Side-chain replacements in a nanobody against a Kibdelosporangium DUF3558 domain-containing protein

Target sequence: MTRRVVACLLILAAGCTASPPNEEQDPPPTTHVPAPWRGIPPTRPQIPPLDASRYGDKPCDLFTDEQAKALGYVRERDPLVETDVQRCIRRAEYTTDTTLTILFYPDADHLGRIYRREAEWPANDATARDIGGQPAVSVVLDRQSTCWLVVGLTDTQSVEVRTTNTKSAGCDQATGIAEAIVARLR

Starting nanobody: QVQLQQSGGGLVQAGGSLRLSCAASGRTFDIELMGWFRQAPGKEREFVGGIFWEIGYATYADSVRGRFTISRDDAKATVYLQMNSLKPEDTAVYYCATLKRFGLSWKDQKDLIWGQGTQVTVSS

Predicted starting complex, target first:
Amino acid sequence: MTRRVVACLLILAAGCTASPPNEEQDPPPTTHVPAPWRGIPPTRPQIPPLDASRYGDKPCDLFTDEQAKALGYVRERDPLVETDVQRCIRRAEYTTDTTLTILFYPDADHLGRIYRREAEWPANDATARDIGGQPAVSVVLDRQSTCWLVVGLTDTQSVEVRTTNTKSAGCDQATGIAEAIVARLR
Amino acid sequence: QVQLQQSGGGLVQAGGSLRLSCAASGRTFDIELMGWFRQAPGKEREFVGGIFWEIGYATYADSVRGRFTISRDDAKATVYLQMNSLKPEDTAVYYCATLKRFGLSWKDQKDLIWGQGTQVTVSS
Repeated sequence: MTRRVVACLLILAAGCTASPPNEEQDPPPTTHVPAPWRGIPPTRPQIPPLDASRYGDKPCDLFTDEQAKALGYVRERDPLVETDVQRCIRRAEYTTDTTLTILFYPDADHLGRIYRREAEWPANDATARDIGGQPAVSVVLDRQSTCWLVVGLTDTQSVEVRTTNTKSAGCDQATGIAEAIVARLR
Repeated sequence: QVQLQQSGGGLVQAGGSLRLSCAASGRTFDIELMGWFRQAPGKEREFVGGIFWEIGYATYADSVRGRFTISRDDAKATVYLQMNSLKPEDTAVYYCATLKRFGLSWKDQKDLIWGQGTQVTVSS
């Protein structure tokens, strides 16, 4: 009945439609598009499925306390499983600032969210990686001491490895950990 | 839950500076990202900048890059917005914000926890 009016009202802004998600009113107009990624294509690669559903609510089992201890990391708290991303937080035994966090997204294509610029990412750059046959992206921060590495597992599952203030530069340690996680899922 | 308490703001002449503060309380260990939005009269609320809490890395909207600086004091669970070289176009209510839970995005403002707002007025 008022299709033209709805279109005009949408141009005039306003969540004037009863059903539109708040998303249509919140972001800057479709133009909150950062510069294109440097170093990776604009489209997420196909993800060979590597189902991790059995690790739901068990993010610390993707990379066990025994595996982490072999790298000098200890867990001082229970996994955080109350949200859409589940976390296993560990720290280096002999320092307060060196950390290892495993983030499991049991119901989200977080890798795809990064490619589409729908997730917060702390740089305008990303590096494409292959982790045990799985597509991944990484970023190195904080003078080479910090790495965030996201691995696609399925179209609806992702895992992320964060290493902070490590003695190893770049993503070398996070990569090894991510490879172990992928190997466990096979 | 996290609660956010803002302070600072006020009236300043163009070219001047102000510093806004936002203190978090409650479950502050779960803060992933904390930052600032602003809303000018008759406009939609827009992103100003944010800081990744764990690593101290800040990002900014293009309109404020180079003039505004975000920093944090981890011990006080407080984020700051230092605003320099203020222009009349910066006049707005400024809101600090954080994500309701880890892993969400600023793109969906219903996923944010908001401070009470602080008026900043920049006169010619």

In the starting complex, CDR1 pairs acidic side chains with target R87 and R162, CDR2 covers target W121, P122 and W148, and CDR3 reaches target D84, V85 and R113. All three loops meet target E120. Numbering is sequential along each chain, and residues not marked as the target's belong to the nanobody. Structures and outcomes alike are computed, not measured, with each change judged by how its predicted interface scores.

Trial 1 makes W106->H + Q109->R in CDR3. W106 lies against target E120 and hydrogen bonds to it through its backbone, while Q109 has no regular partner. The variant is predicted to bind far more weakly. No reliable pose emerges, so contacts cannot explain the loss or assign it to either replacement.

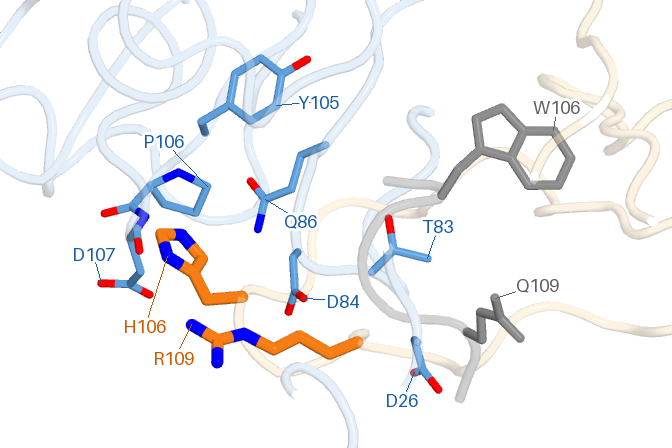
W106->H + Q109->R laid onto the earlier pose, with old side chains gray, new ones orange and target residues, including T83, D84 and Y105, blue. Each close-up shows one of several predicted models, with close polar atoms joined by dashes; the text counts only contacts that most of the models share.

Trial 2 combines F29->S + R101->L. F29 in CDR1 rests on target R77, and R101 in CDR3 touches target T83 and forms a salt bridge with target D84. The pair is computed to be strongly unfavorable. The nanobody cannot be placed with confidence; removing the charge pair is a plausible but untested cause.

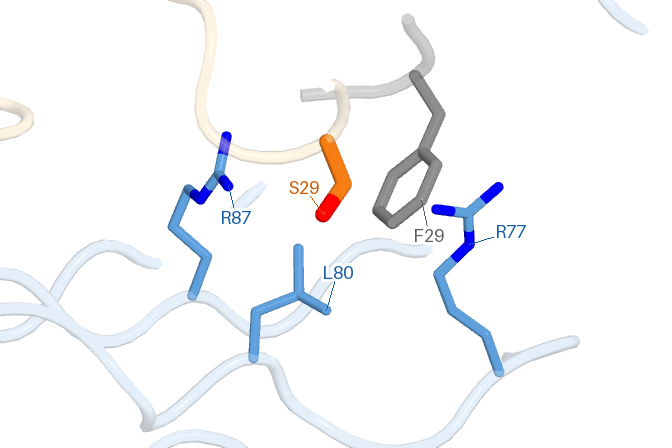
F29->S beside target R77, L80 and R87.

Trial 3 tries Q109->H, at a position with no lasting target contact. The score is essentially unchanged, and the start remains the current lead. H109 also finds no partner. The pose shifts, costing F29 its contact with target R77 and Y57 its hydrogen bond to target P122, with no evident net penalty.

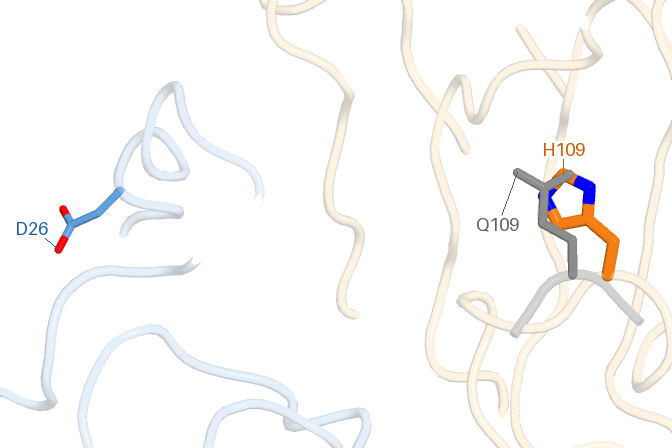
Q109->H with target D26.

Trial 4 makes I55->M in CDR2, where isoleucine sits against target P122 and W148. Predicted binding is much weaker. There is no dependable pose to inspect, but a compact, branched side chain may suit these rings better than a long, flexible one.

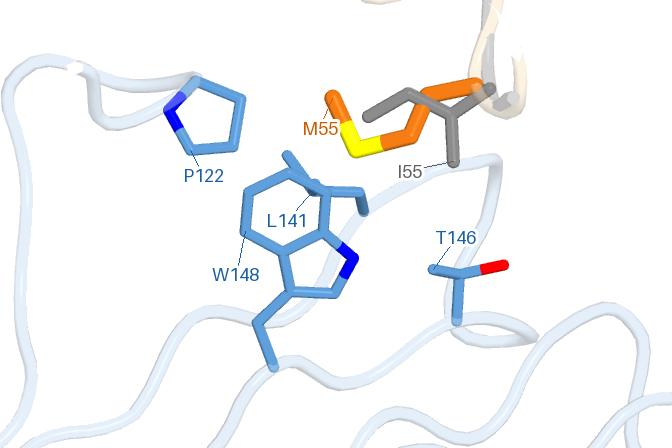
I55->M laid onto the earlier pose, near target P122, L141 and W148.

Trial 5 pairs Y57->R + L104->G. Y57 in CDR2 leans on target P122 and hydrogen bonds to its backbone; L104 in CDR3 has no consistent contact. The variant is predicted to bind more tightly and becomes the current lead. In a shifted pose, R57 keeps both interactions and also reaches target L141, while G104 grazes target A119 and E120. Arginine's reach or glycine's small size could help, but the two are not separated.

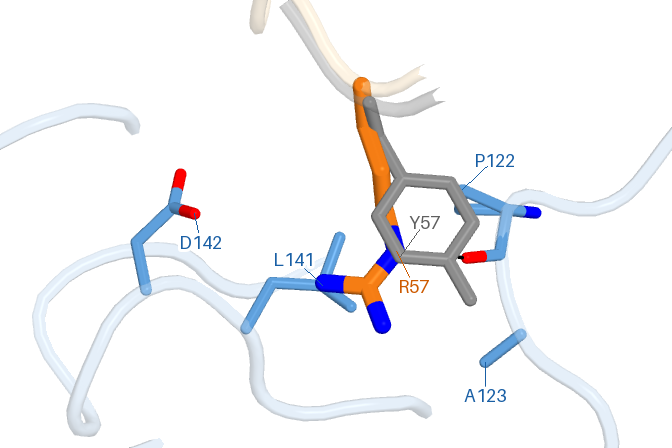
Y57->R with target P122, L141 and D142.

Trial 6 tests F29->V. In the current lead, F29 rests on target L80, and its backbone hydrogen bonds to target R87. Valine is superior by the score and is carried forward. It keeps both contacts as the pose moves, although R27 nears the like-charged target R87 and K107 loses a hydrogen bond to target R117. The contacts do not explain the gain; perhaps a smaller hydrophobic group lets CDR1 settle more easily.

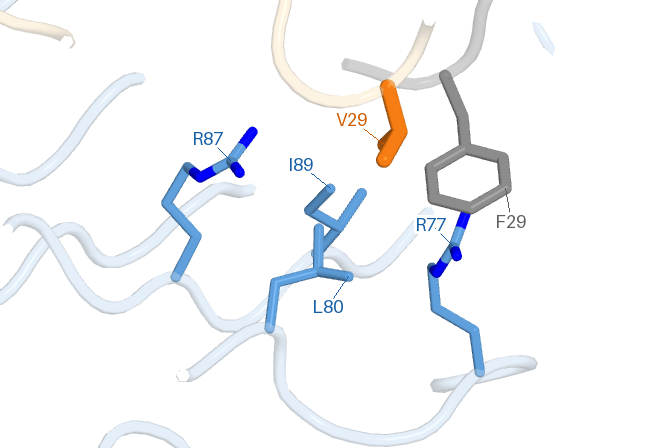
F29->V among target R77, L80, R87 and I89.

Trial 7 makes T59->D at a CDR2 position without a steady partner. Predicted binding stays about level, so threonine is retained. The pose shifts, but D59 remains unengaged, which probably explains why the added charge matters little.

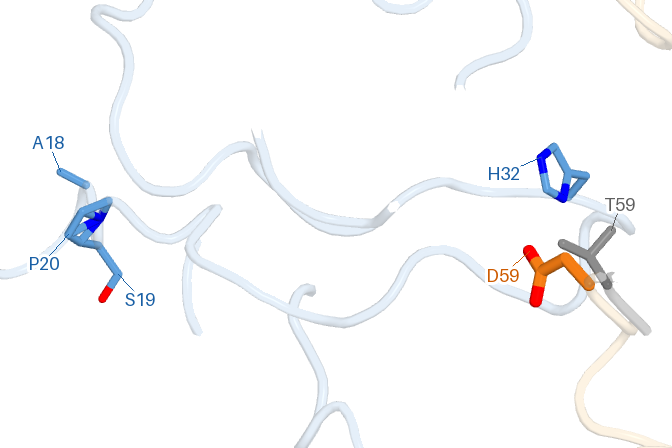
T59->D with target A18, S19, P20 and H32.

Trial 8 tries G104->A. By now G104 forms a backbone-to-backbone hydrogen bond with target E120. Alanine is computed to be unfavorable. It only brushes that glutamate, and R57 stops packing on target P122, though V29 and K107 gain contacts with target R77 and R117, respectively. Even a methyl group may hinder the close backbone approach, consistent with the original leucine making no stable contact.

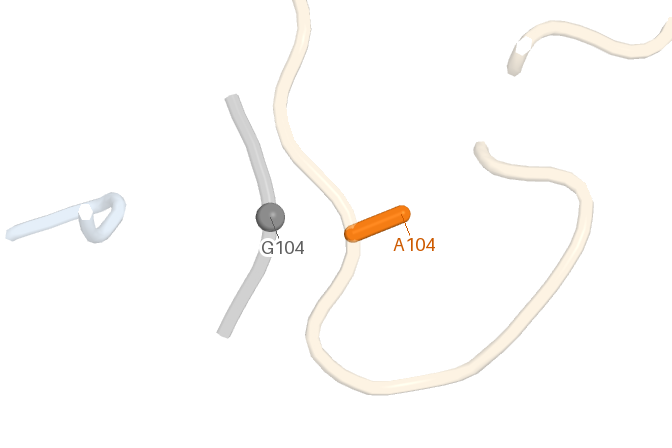
G104->A, with no target residue near enough to draw.

Trial 9 combines F102->I + G103->D in CDR3. F102 nestles against target V85, R87 and L103, and G103 skims target H110, R113, E118 and A119. By the score, the variant is far inferior. I102 loses target L103, and D103 sits near the like-charged target D84. New hydrogen bonds and an E32 salt bridge form, but D30 loses its bridge to target R87 and E54 its hydrogen bond to target T164. Reduced packing and repulsion may both contribute.

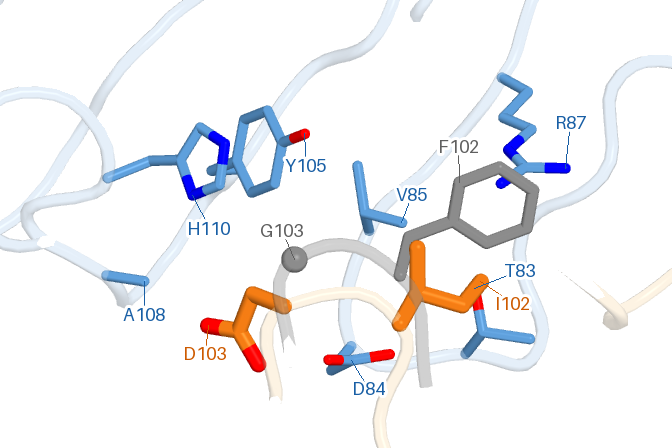
F102->I + G103->D near target D84, V85, R87 and Y105.

Trial 10 makes W106->L, where tryptophan meets target E120 with both side chain and backbone. The variant is predicted to bind more weakly. L106 preserves both interactions, but the pose moves and G104 loses its backbone bond to the same glutamate. The broad indole ring may help hold this stretch of CDR3 in place.

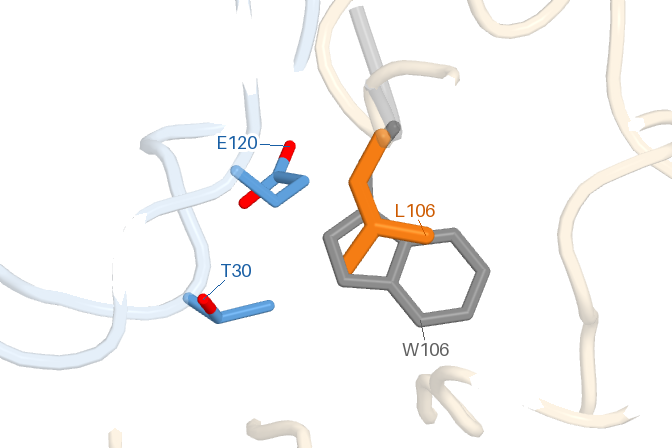
W106->L beside target T30 and E120.

Trial 11 pairs R27->L + E54->D. R27 in CDR1 forms a salt bridge with target E82 while lying near target R87. E54 in CDR2 bridges to target R162 and hydrogen bonds to target T164. Predicted binding weakens sharply. L27 has no stable contact, and the shorter D54 only grazes target W148, R162 and T164. Either lost salt bridge could account for the drop.

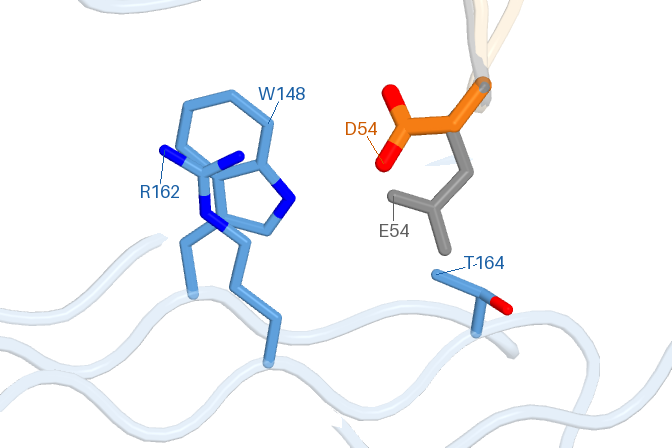
E54->D near target W148, R162 and T164, with the old binder laid onto the new pose.

Trial 12 tests F52->V in CDR2, where the ring lies against target E120, W121, P122 and W148. This is computed to be highly unfavorable. V52 retains only target W148, and I55 and R57 lose packing contacts too. Valine seems too small to span the patch and support its neighbors.

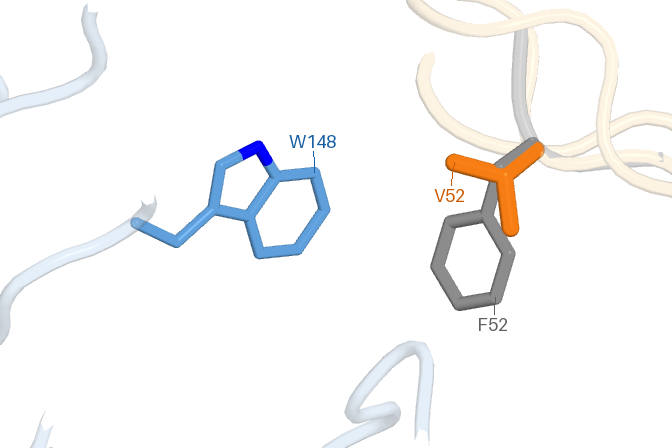
F52->V beside target W148, with the old binder laid onto the new pose.

Trial 13 makes G103->D alone, where glycine lightly touches target H110, R113, E118 and A119. The variant is predicted to bind much more weakly. No trustworthy pose shows why, though crowding or nearby target acids could be responsible. Aspartate alone therefore suffices for a large loss, leaving the effect of F102->I in trial 9 unknown.

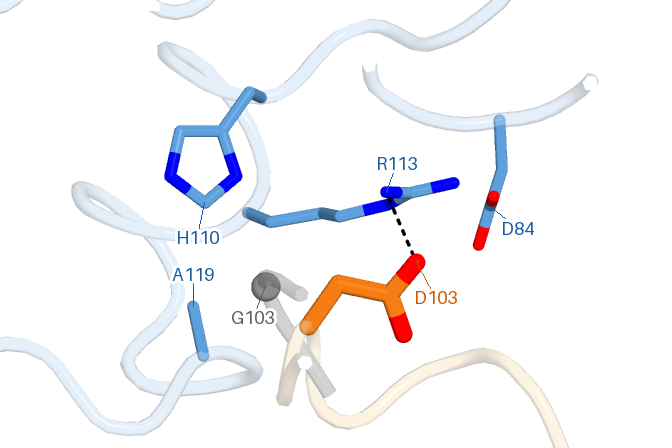
G103->D among target D84, H110, R113 and A119.

Trial 14 tries F52->W, again replacing the ring that covers target E120, W121, P122 and W148. Tryptophan is computed to be favorable and joins the current lead. It keeps the same partners, although I55 slips off target P122. Together with the valine result, this suggests that the patch rewards a broad aromatic surface.

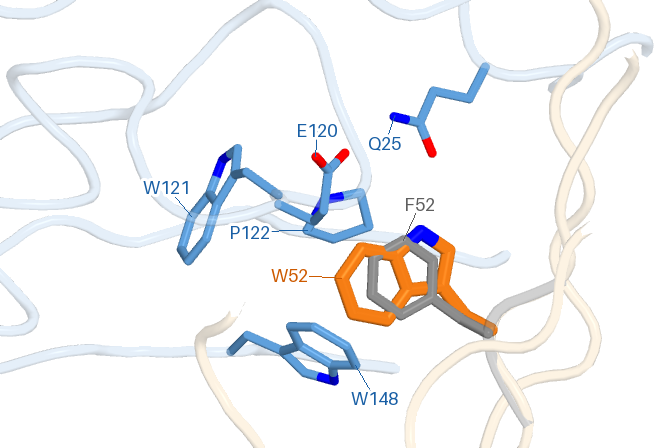
F52->W with target E120, W121, P122 and W148.

Trial 15 makes L33->K in CDR1, where leucine rests against target E120. Lysine is inferior by the score. It forms a salt bridge with that glutamate, and I55 and S105 gain packing, but G104 loses its backbone bond and E54 its bridge to target R162. The new charge pair apparently costs more in surrounding interactions than it supplies.

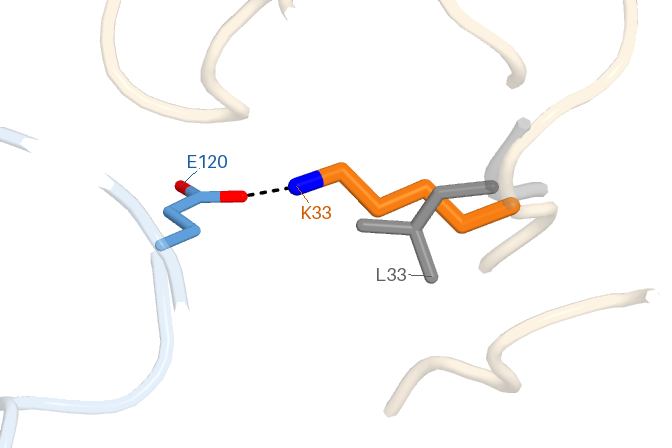
L33->K beside target E120.

Trial 16 combines E54->V + G103->R. E54 engages target R162 and T164, while G103 skims the surface around target H110 and A119. Far weaker binding is predicted. V54 loses the polar bonds, R103 touches target V85 but approaches the like-charged target R162, and G104 and S105 lose their hydrogen bonds to target E120. The missing salt bridge and a disturbed CDR3 are both plausible causes.

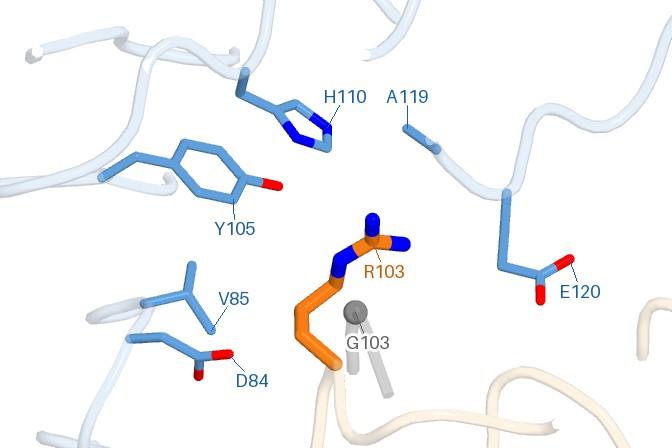
G103->R near target D84, V85 and E120, with the old binder laid onto the new pose.

The best design is that of trial 14, carrying F29->V + F52->W + Y57->R + L104->G. It has a confidently modelled interface and is predicted to bind far more tightly than the start.

Final sequence: QVQLQQSGGGLVQAGGSLRLSCAASGRTVDIELMGWFRQAPGKEREFVGGIWWEIGRATYADSVRGRFTISRDDAKATVYLQMNSLKPEDTAVYYCATLKRFGGSWKDQKDLIWGQGTQVTVSS

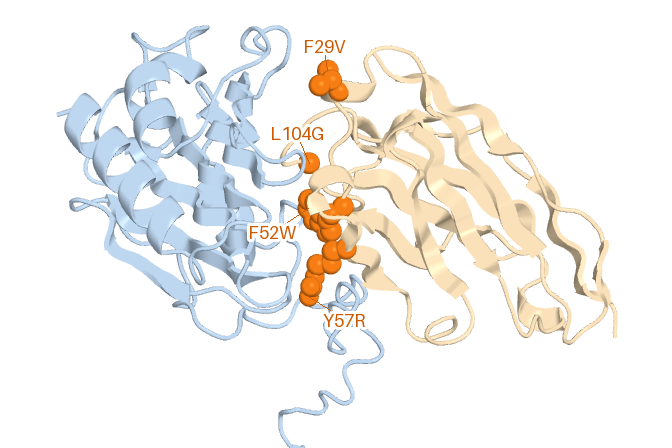
The final complex, with the target pale blue, the nanobody pale orange and side chains that differ from the start as orange spheres.

The predictions favor a large aromatic at nanobody position 52, covering target E120, W121, P122 and W148, with branched I55 alongside. Around target E120 they favor hydrophobic L33, bulky W106 and hydrogen bonds from G104 and S105. R57 helps in combination with G104, though its own share is unknown. Valine is preferred to phenylalanine at position 29, against target L80, while F102 covers target V85, R87 and L103.

The favored design also matches charges: R27 with target E82, D30 with target R87, E32 and E54 with target R162, and R101 with target D84, although none of these is tested alone. The predictions argue against shrinking positions 52 or 106, placing methionine at 55, putting a charge at 103 or adding a side chain at 104. They also disfavor a new salt bridge, as at position 33, that displaces interactions already in place.